Editing a minibinder against a Skermanella XRE family regulator

The target is an XRE family transcriptional regulator from Skermanella.

Target sequence: MKTRSFRIDKRYYAYLRLVSDIKHALTQALAEEHAERGLTMADMARVLDVDRSHISRKLSGETNMTLETLADLAYALGRPVRVSLPPRDVESRQSGE

Starting binder sequence: SVEELLKLFKDIVEEVGDEKAEKIYKKALKAIKKIDDEDIKISIIWRFIYALIVFIYELADEENN

Folding the sequences together gives this model.
């Protein structure tokens, strides 16, 4: 019996990849704006009229982010959000496994 | 704190025991090296922790083949 049968939930994996991509995009933009013009989380909080701790929670370990929150963070960064769902590159996916 | 978060990150990397997990950790250290804002450091470290989580799932998927 295979005790390592904890199968990866492909839906949850897709979710985690999205979270990872979003966290990467936001933190990279923040690091760039900070380096270029000194933007801080306090500045973002001021733009959004929220407490700084709200920003820090969204940009740290918190995973569950609404579309509104993403839009607000991007606005405070001065960066547009573009979304694409490109076709899979699996058209050569023959039953070759 | 940055120190506490890095310790957690390092512990997970050691538990995984994979060369790619160690590379992710080293990239995180490099990325925060020139950052002077502690909150931004923490957010960057979390970005790399999520990259590690994704890798762990990829590794588990490979072992189930």
């Amino acid at each position: 019996m295979k005790t390592r049968s904890f199968r990866i939930d492909k839906r949850y994996y897709a979710y985690l990849r999205l979270v990872s991509d979003i966290k990467h995009a936001l933190t990279q933009a923040l690091a760039e704006e900070h380096a270029e013009r000194g933007l801080t989380m306090a500045d973002m909080a001021r733009v959004l009229d929220v407490d700084r701790s709200h920003i820090s929670r969204k940009l740290s370990g918190e995973t569950n982010m609404t579309l509104e929150t993403l839009a607000d963070l991007a606005y405070a960064l001065g960066r547009p959000v573009r979304v694409s769902l490109p076709p899979r590159d699996v058209e050569s996916r023959q039953s070759g496994e | 704190s940055v120190e506490e978060l890095l310790k957690l990150f390092k512990d997970i990397v050691e538990e995984v025991g994979d060369e790619k997990a160690e590379k992710i950790y080293k990239k995180a250290l490099k990325a925060i090296k020139k950052i002077d804002d502690e909150d931004i450091k923490i957010s960057i470290i979390w970005r790399f922790i999520y990259a590690l989580i994704v890798f762990i799932y990829e590794l588990a998927d490979e072992e189930n083949n």

All structures and binding changes described here are computed predictions, not laboratory measurements.

Problem: Y50, on the binder's third helix, rests against target V19, S20, K23 and T63 and hydrogen-bonds to the backbone of target G61. Is the Y50A design predicted to bind more tightly than the starting sequence?

Solution: No; predicted binding is weaker. A50 reaches only target S20, so the loss probably reflects the missing ring's packing. The start remains the parent sequence.

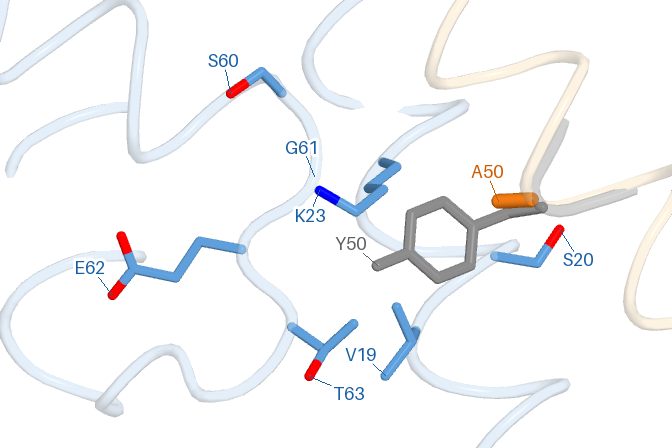
Y50A beside target V19, S20, K23, G61 and T63, with the old side chain gray, the new one orange and target residues blue. Only one of the repeated predictions is pictured each time, with dashes for its possible hydrogen bonds; the description keeps to bonds found in a majority of the models.

Problem: Binder loop residue D37 grazes target H34 and T40, V54 sits against target Y13, L16 and R17, and N64 hydrogen-bonds to the backbone of target F6. Is D37N/V54D/N64Y harmful or helpful?

Solution: Very harmful, the prediction suggests, and no reliable bound arrangement emerges. Burying a charge at position 54 is a plausible cause, but the edits cannot be separated.

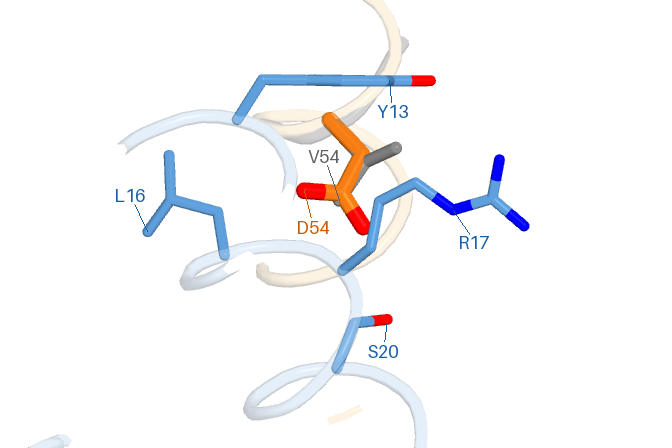
V54D overlaid on the earlier design's pose, near target Y13, L16, R17 and S20.

Problem: Binder W46, on the third helix, covers target S60 and G61. What is your verdict on W46S: a help, a hindrance, or neither?

Solution: A large hindrance to predicted binding. S46 touches only target S60, binder S43 leaves target L59, and binder Y50 loses its hydrogen bond to target G61. The broad indole ring may seat this whole stretch of helix.

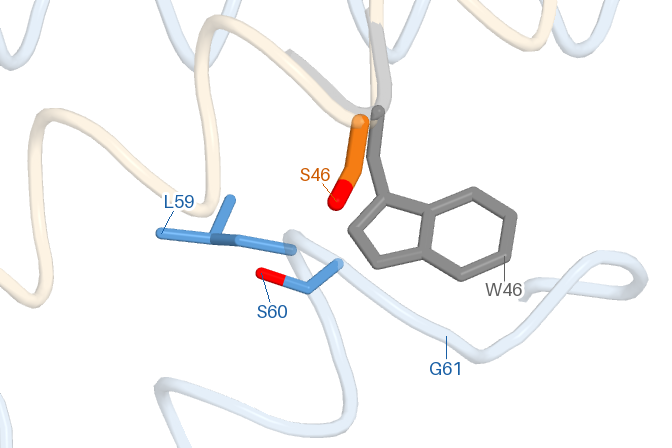
W46S beside target L59, S60 and G61.

Problem: The neighboring binder residue, R47, lies against target H24 and T27 and hydrogen-bonds to that histidine. Would you rate R47A as positive, negative, or null for affinity?

Solution: Positive, as modelled. A47 fits against target K23, H24 and T27, and its backbone hydrogen-bonds to H24. A small side chain probably lets the helices nestle together. This design becomes the parent sequence.

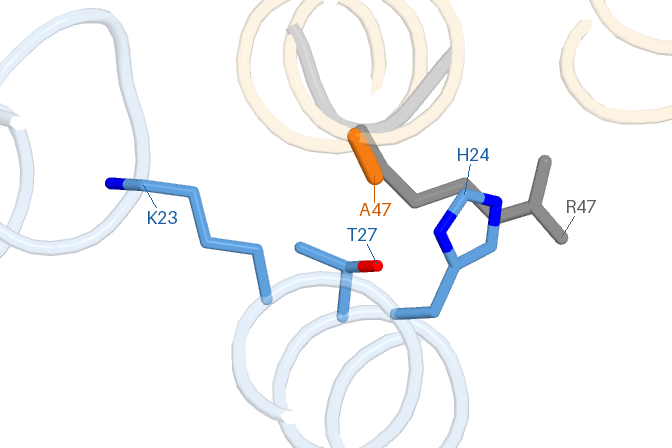
R47A beside target K23, H24 and T27.

Problem: Binder A47 now faces target K23, H24 and T27. Is the A47W design expected to bind more tightly than the parent sequence?

Solution: No; predicted binding is far weaker. W47 keeps target K23 and H24 but loses T27 and the backbone hydrogen bond. Binder S43 and I44 pick up contacts with target T27, suggesting that the bulky ring shifts the helix.

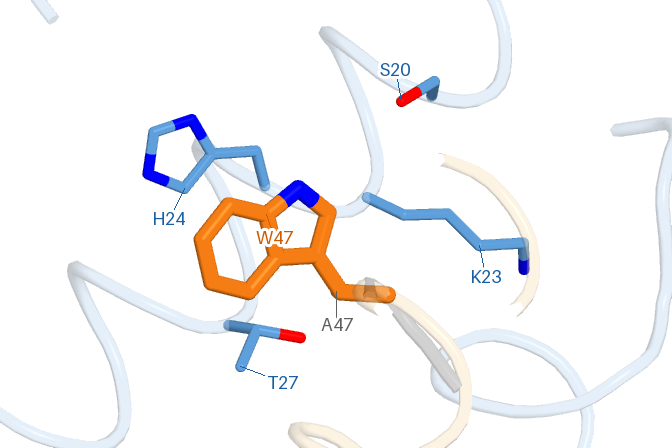
A47W beside target S20, K23, H24 and T27.

Problem: Binder I40, early in the third helix, meets target L30 and H34. A47 meets target K23, H24 and T27, while binder E63 has no consistent partner. Is I40Y/A47R/E63R harmful or helpful?

Solution: Strongly harmful in the prediction, which cannot place the binder with confidence. Restoring arginine undoes an earlier gain and tyrosine may crowd position 40, though each edit's share is unknown.

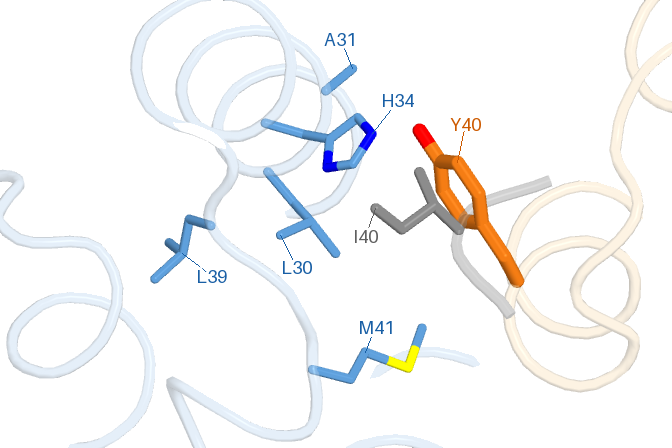
I40Y among target L30, A31, H34, L39 and M41.

Problem: D61, near the binder's C-terminus, only brushes target I8. Is D61M a help, a hindrance, or neither for binding?

Solution: A predicted help. M61 settles against target I8 and Y13, whose largely nonpolar side chains likely suit methionine better than a carboxylate. D61M joins R47A in the parent sequence.

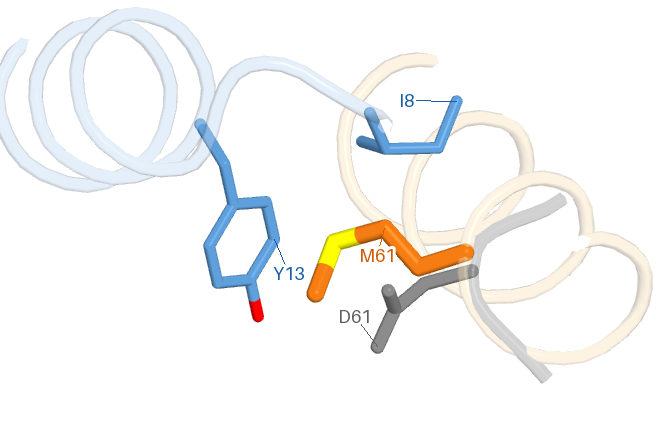
D61M beside target I8 and Y13.

Problem: Binder Y50 now contacts target V19, S20, K23, G61 and T63, with hydrogen bonds to the last two. How would you rate Y50F for affinity: positive, negative, or null?

Solution: Null, most likely, going by the prediction. F50 keeps the same neighbors without the hydrogen bonds, so the hydroxyl seems dispensable. Elsewhere, binder Y57 and M61 lose target I8, and Y57 gains target D9. The parent sequence keeps tyrosine.

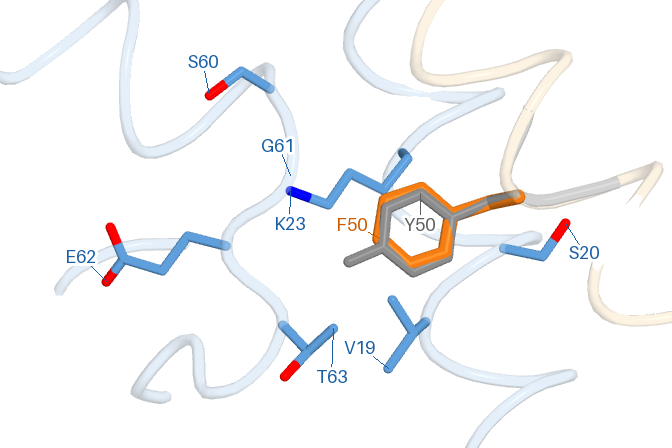
Y50F beside target V19, S20, K23, G61 and T63.

Problem: Binder F48 leans on target H24, V54 on target Y13, L16 and R17, and A60 skims target I8. Does F48S/V54L/A60M tighten predicted binding?

Solution: No; it is computed to be weaker. S48 lets go of target H24, L54 keeps valine's partners, and M60 engages target I8. Either the lost ring or crowding by leucine could be responsible.

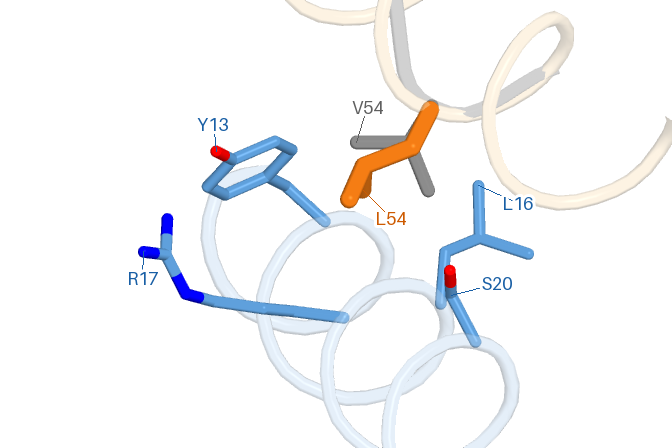
V54L beside target Y13, L16, R17 and S20.

Problem: Binder I40 spans target L30 and H34. Is I40V harmful or helpful?

Solution: Harmful, according to the prediction. V40 retains target L30 but not H34, which binder I35 now touches. Valine appears too short to fill the site.

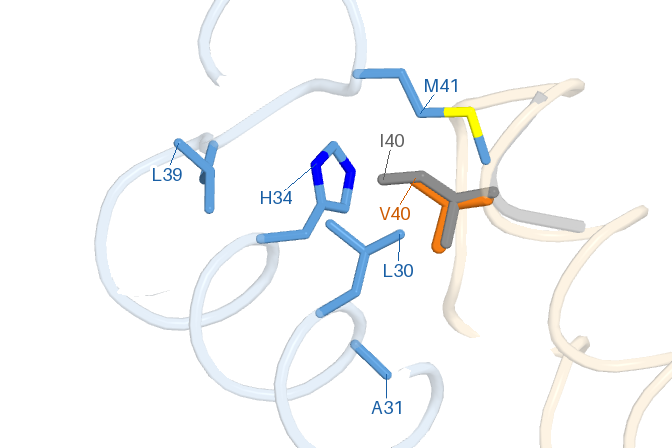
I40V among target L30, A31, H34, L39 and M41.

Problem: Binder A47 lies against target K23, H24 and T27. What is your verdict on A47F: help, hindrance, or neither?

Solution: A major hindrance, as computed. F47 touches only target H24 and loses the backbone hydrogen bond. Binder S43 and I44 gain the same contacts as with tryptophan, again suggesting too little room for a rigid ring.

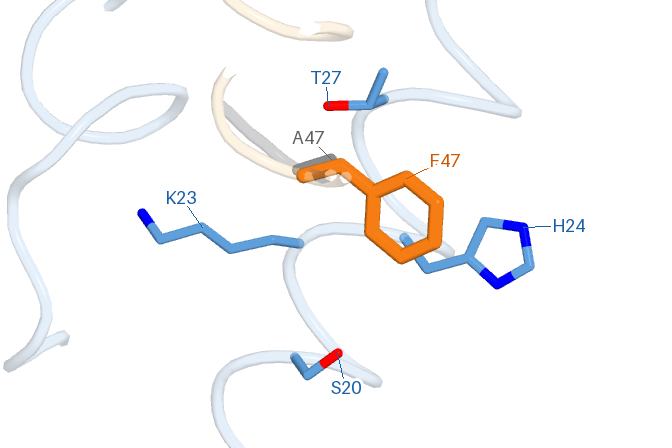
A47F beside target S20, K23, H24 and T27.

Problem: Binder V54 nestles among target Y13, L16 and R17. Is V54A positive, negative, or null for affinity?

Solution: Strongly negative for predicted affinity. A54 hardly reaches those residues, although binder I53 gains contact with target L16. Valine's branched side chain probably fills a hollow that alanine leaves open.

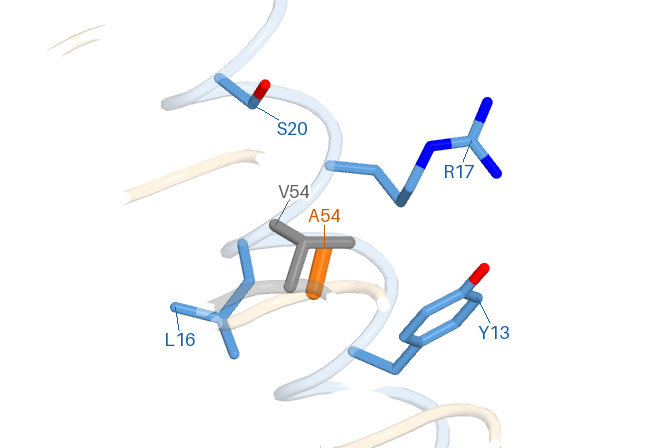
V54A beside target Y13, L16, R17 and S20.

Problem: Binder D39 touches target M41 and forms a salt bridge with target R52. Binder I53 grazes target L16, and Y57 lies among target I8, Y12, Y13 and L16. Should D39N/I53L/Y57H bind more tightly than the parent sequence?

Solution: No; predicted binding is much weaker, with no dependable placement. Neutralizing the aspartate or shrinking the aromatic ring could each matter, but this design isolates neither.

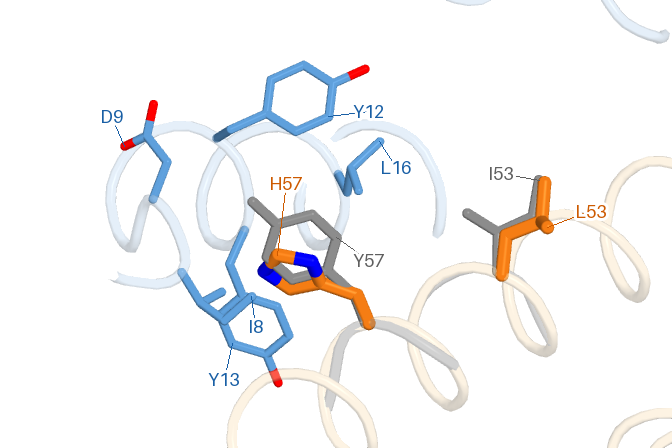
Y57H and I53L overlaid on the earlier design's pose, near target I8, D9, Y12, Y13 and L16.

Problem: Binder I40 sits against target L30 and H34. Is I40K harmful or helpful?

Solution: Severely harmful, it appears, and the modelled complex is too uncertain to read contacts from. A charged lysine is probably a poor match for this largely nonpolar patch.

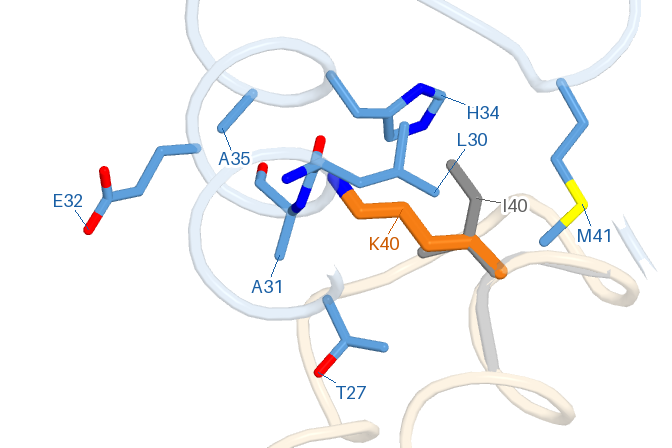
I40K overlaid on the earlier design's pose, near target L30, A31, H34 and M41.

Problem: Binder S43 touches target L59, Y50 contacts target V19, S20, K23, G61 and T63, and A51 just brushes target S20 and H24. Is S43A/Y50A/A51E a help, a hindrance, or neither?

Solution: A help to predicted binding. A43 keeps target L59, A50 touches only target S20, and E51 hydrogen-bonds to target H24. Binder I53 gains target L16, while A47 loses target T27. Y50A alone hurts the starting sequence, so the new hydrogen bond or a less polar residue 43 may compensate, or the ring may matter less in this setting. No single edit can take the credit, and all three enter the parent sequence.

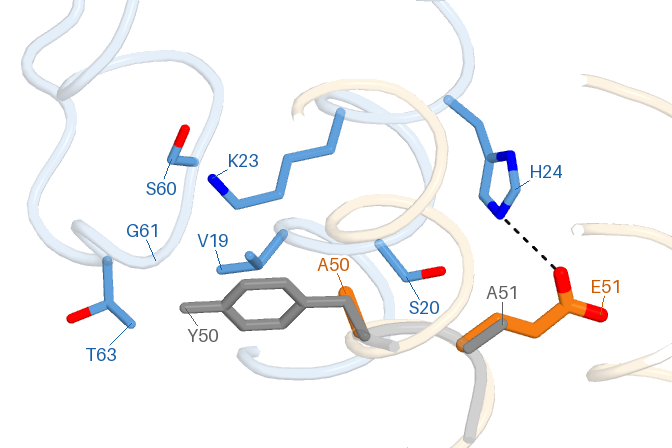
Y50A and A51E beside target V19, S20, K23, H24, G61 and T63.

Problem: Binder F48 rests on target H24. Would you rate F48Y as positive, negative, or null for affinity?

Solution: Null, as far as the prediction can tell. Y48 also rests on target H24, and its hydroxyl seems to add nothing. The parent sequence keeps phenylalanine.

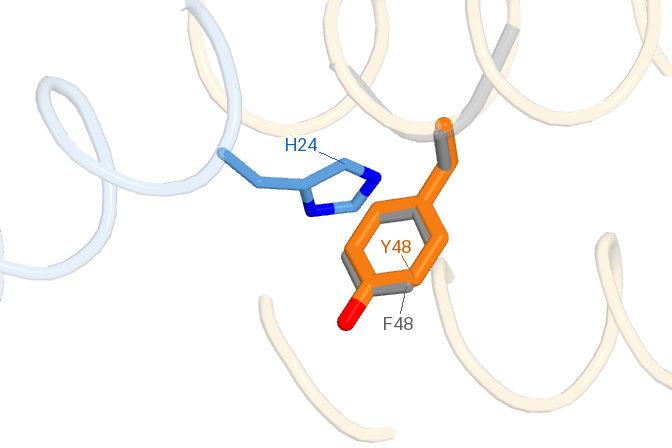
F48Y beside target H24.

The best design carries S43A/R47A/Y50A/A51E/D61M. It is predicted to bind far better than the start, with a confidently modelled interface.

Final binder sequence: SVEELLKLFKDIVEEVGDEKAEKIYKKALKAIKKIDDEDIKIAIIWAFIAELIVFIYELAMEENN

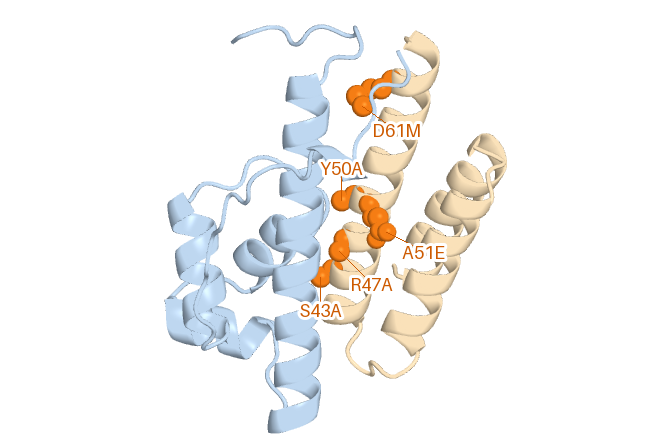
The final complex, with the target pale blue, the binder pale orange and side chains that differ from the start as orange spheres.

Against this target, the predictions favor one helix bearing closely fitted, mostly nonpolar side chains. The clearest preferences are binder isoleucine at 40 against target L30 and H34, tryptophan at 46 over target S60 and G61, alanine at 47 beside target K23 and H24, valine at 54 among target Y13, L16 and R17, and methionine at 61 against target I8 and Y13.

Other preferences rest on combined edits and are less certain: binder D39 paired with target R52, Y57 against target I8, Y12, Y13 and L16, and a ring at 48, where phenylalanine and tyrosine fare alike. Binder position 50 accepts either of those rings, and alanine there is favored only in the design that also brings A43 and E51.

The predictions disfavor bulky rings at binder position 47, a shorter or positively charged side chain at 40, and small replacements for W46 or V54.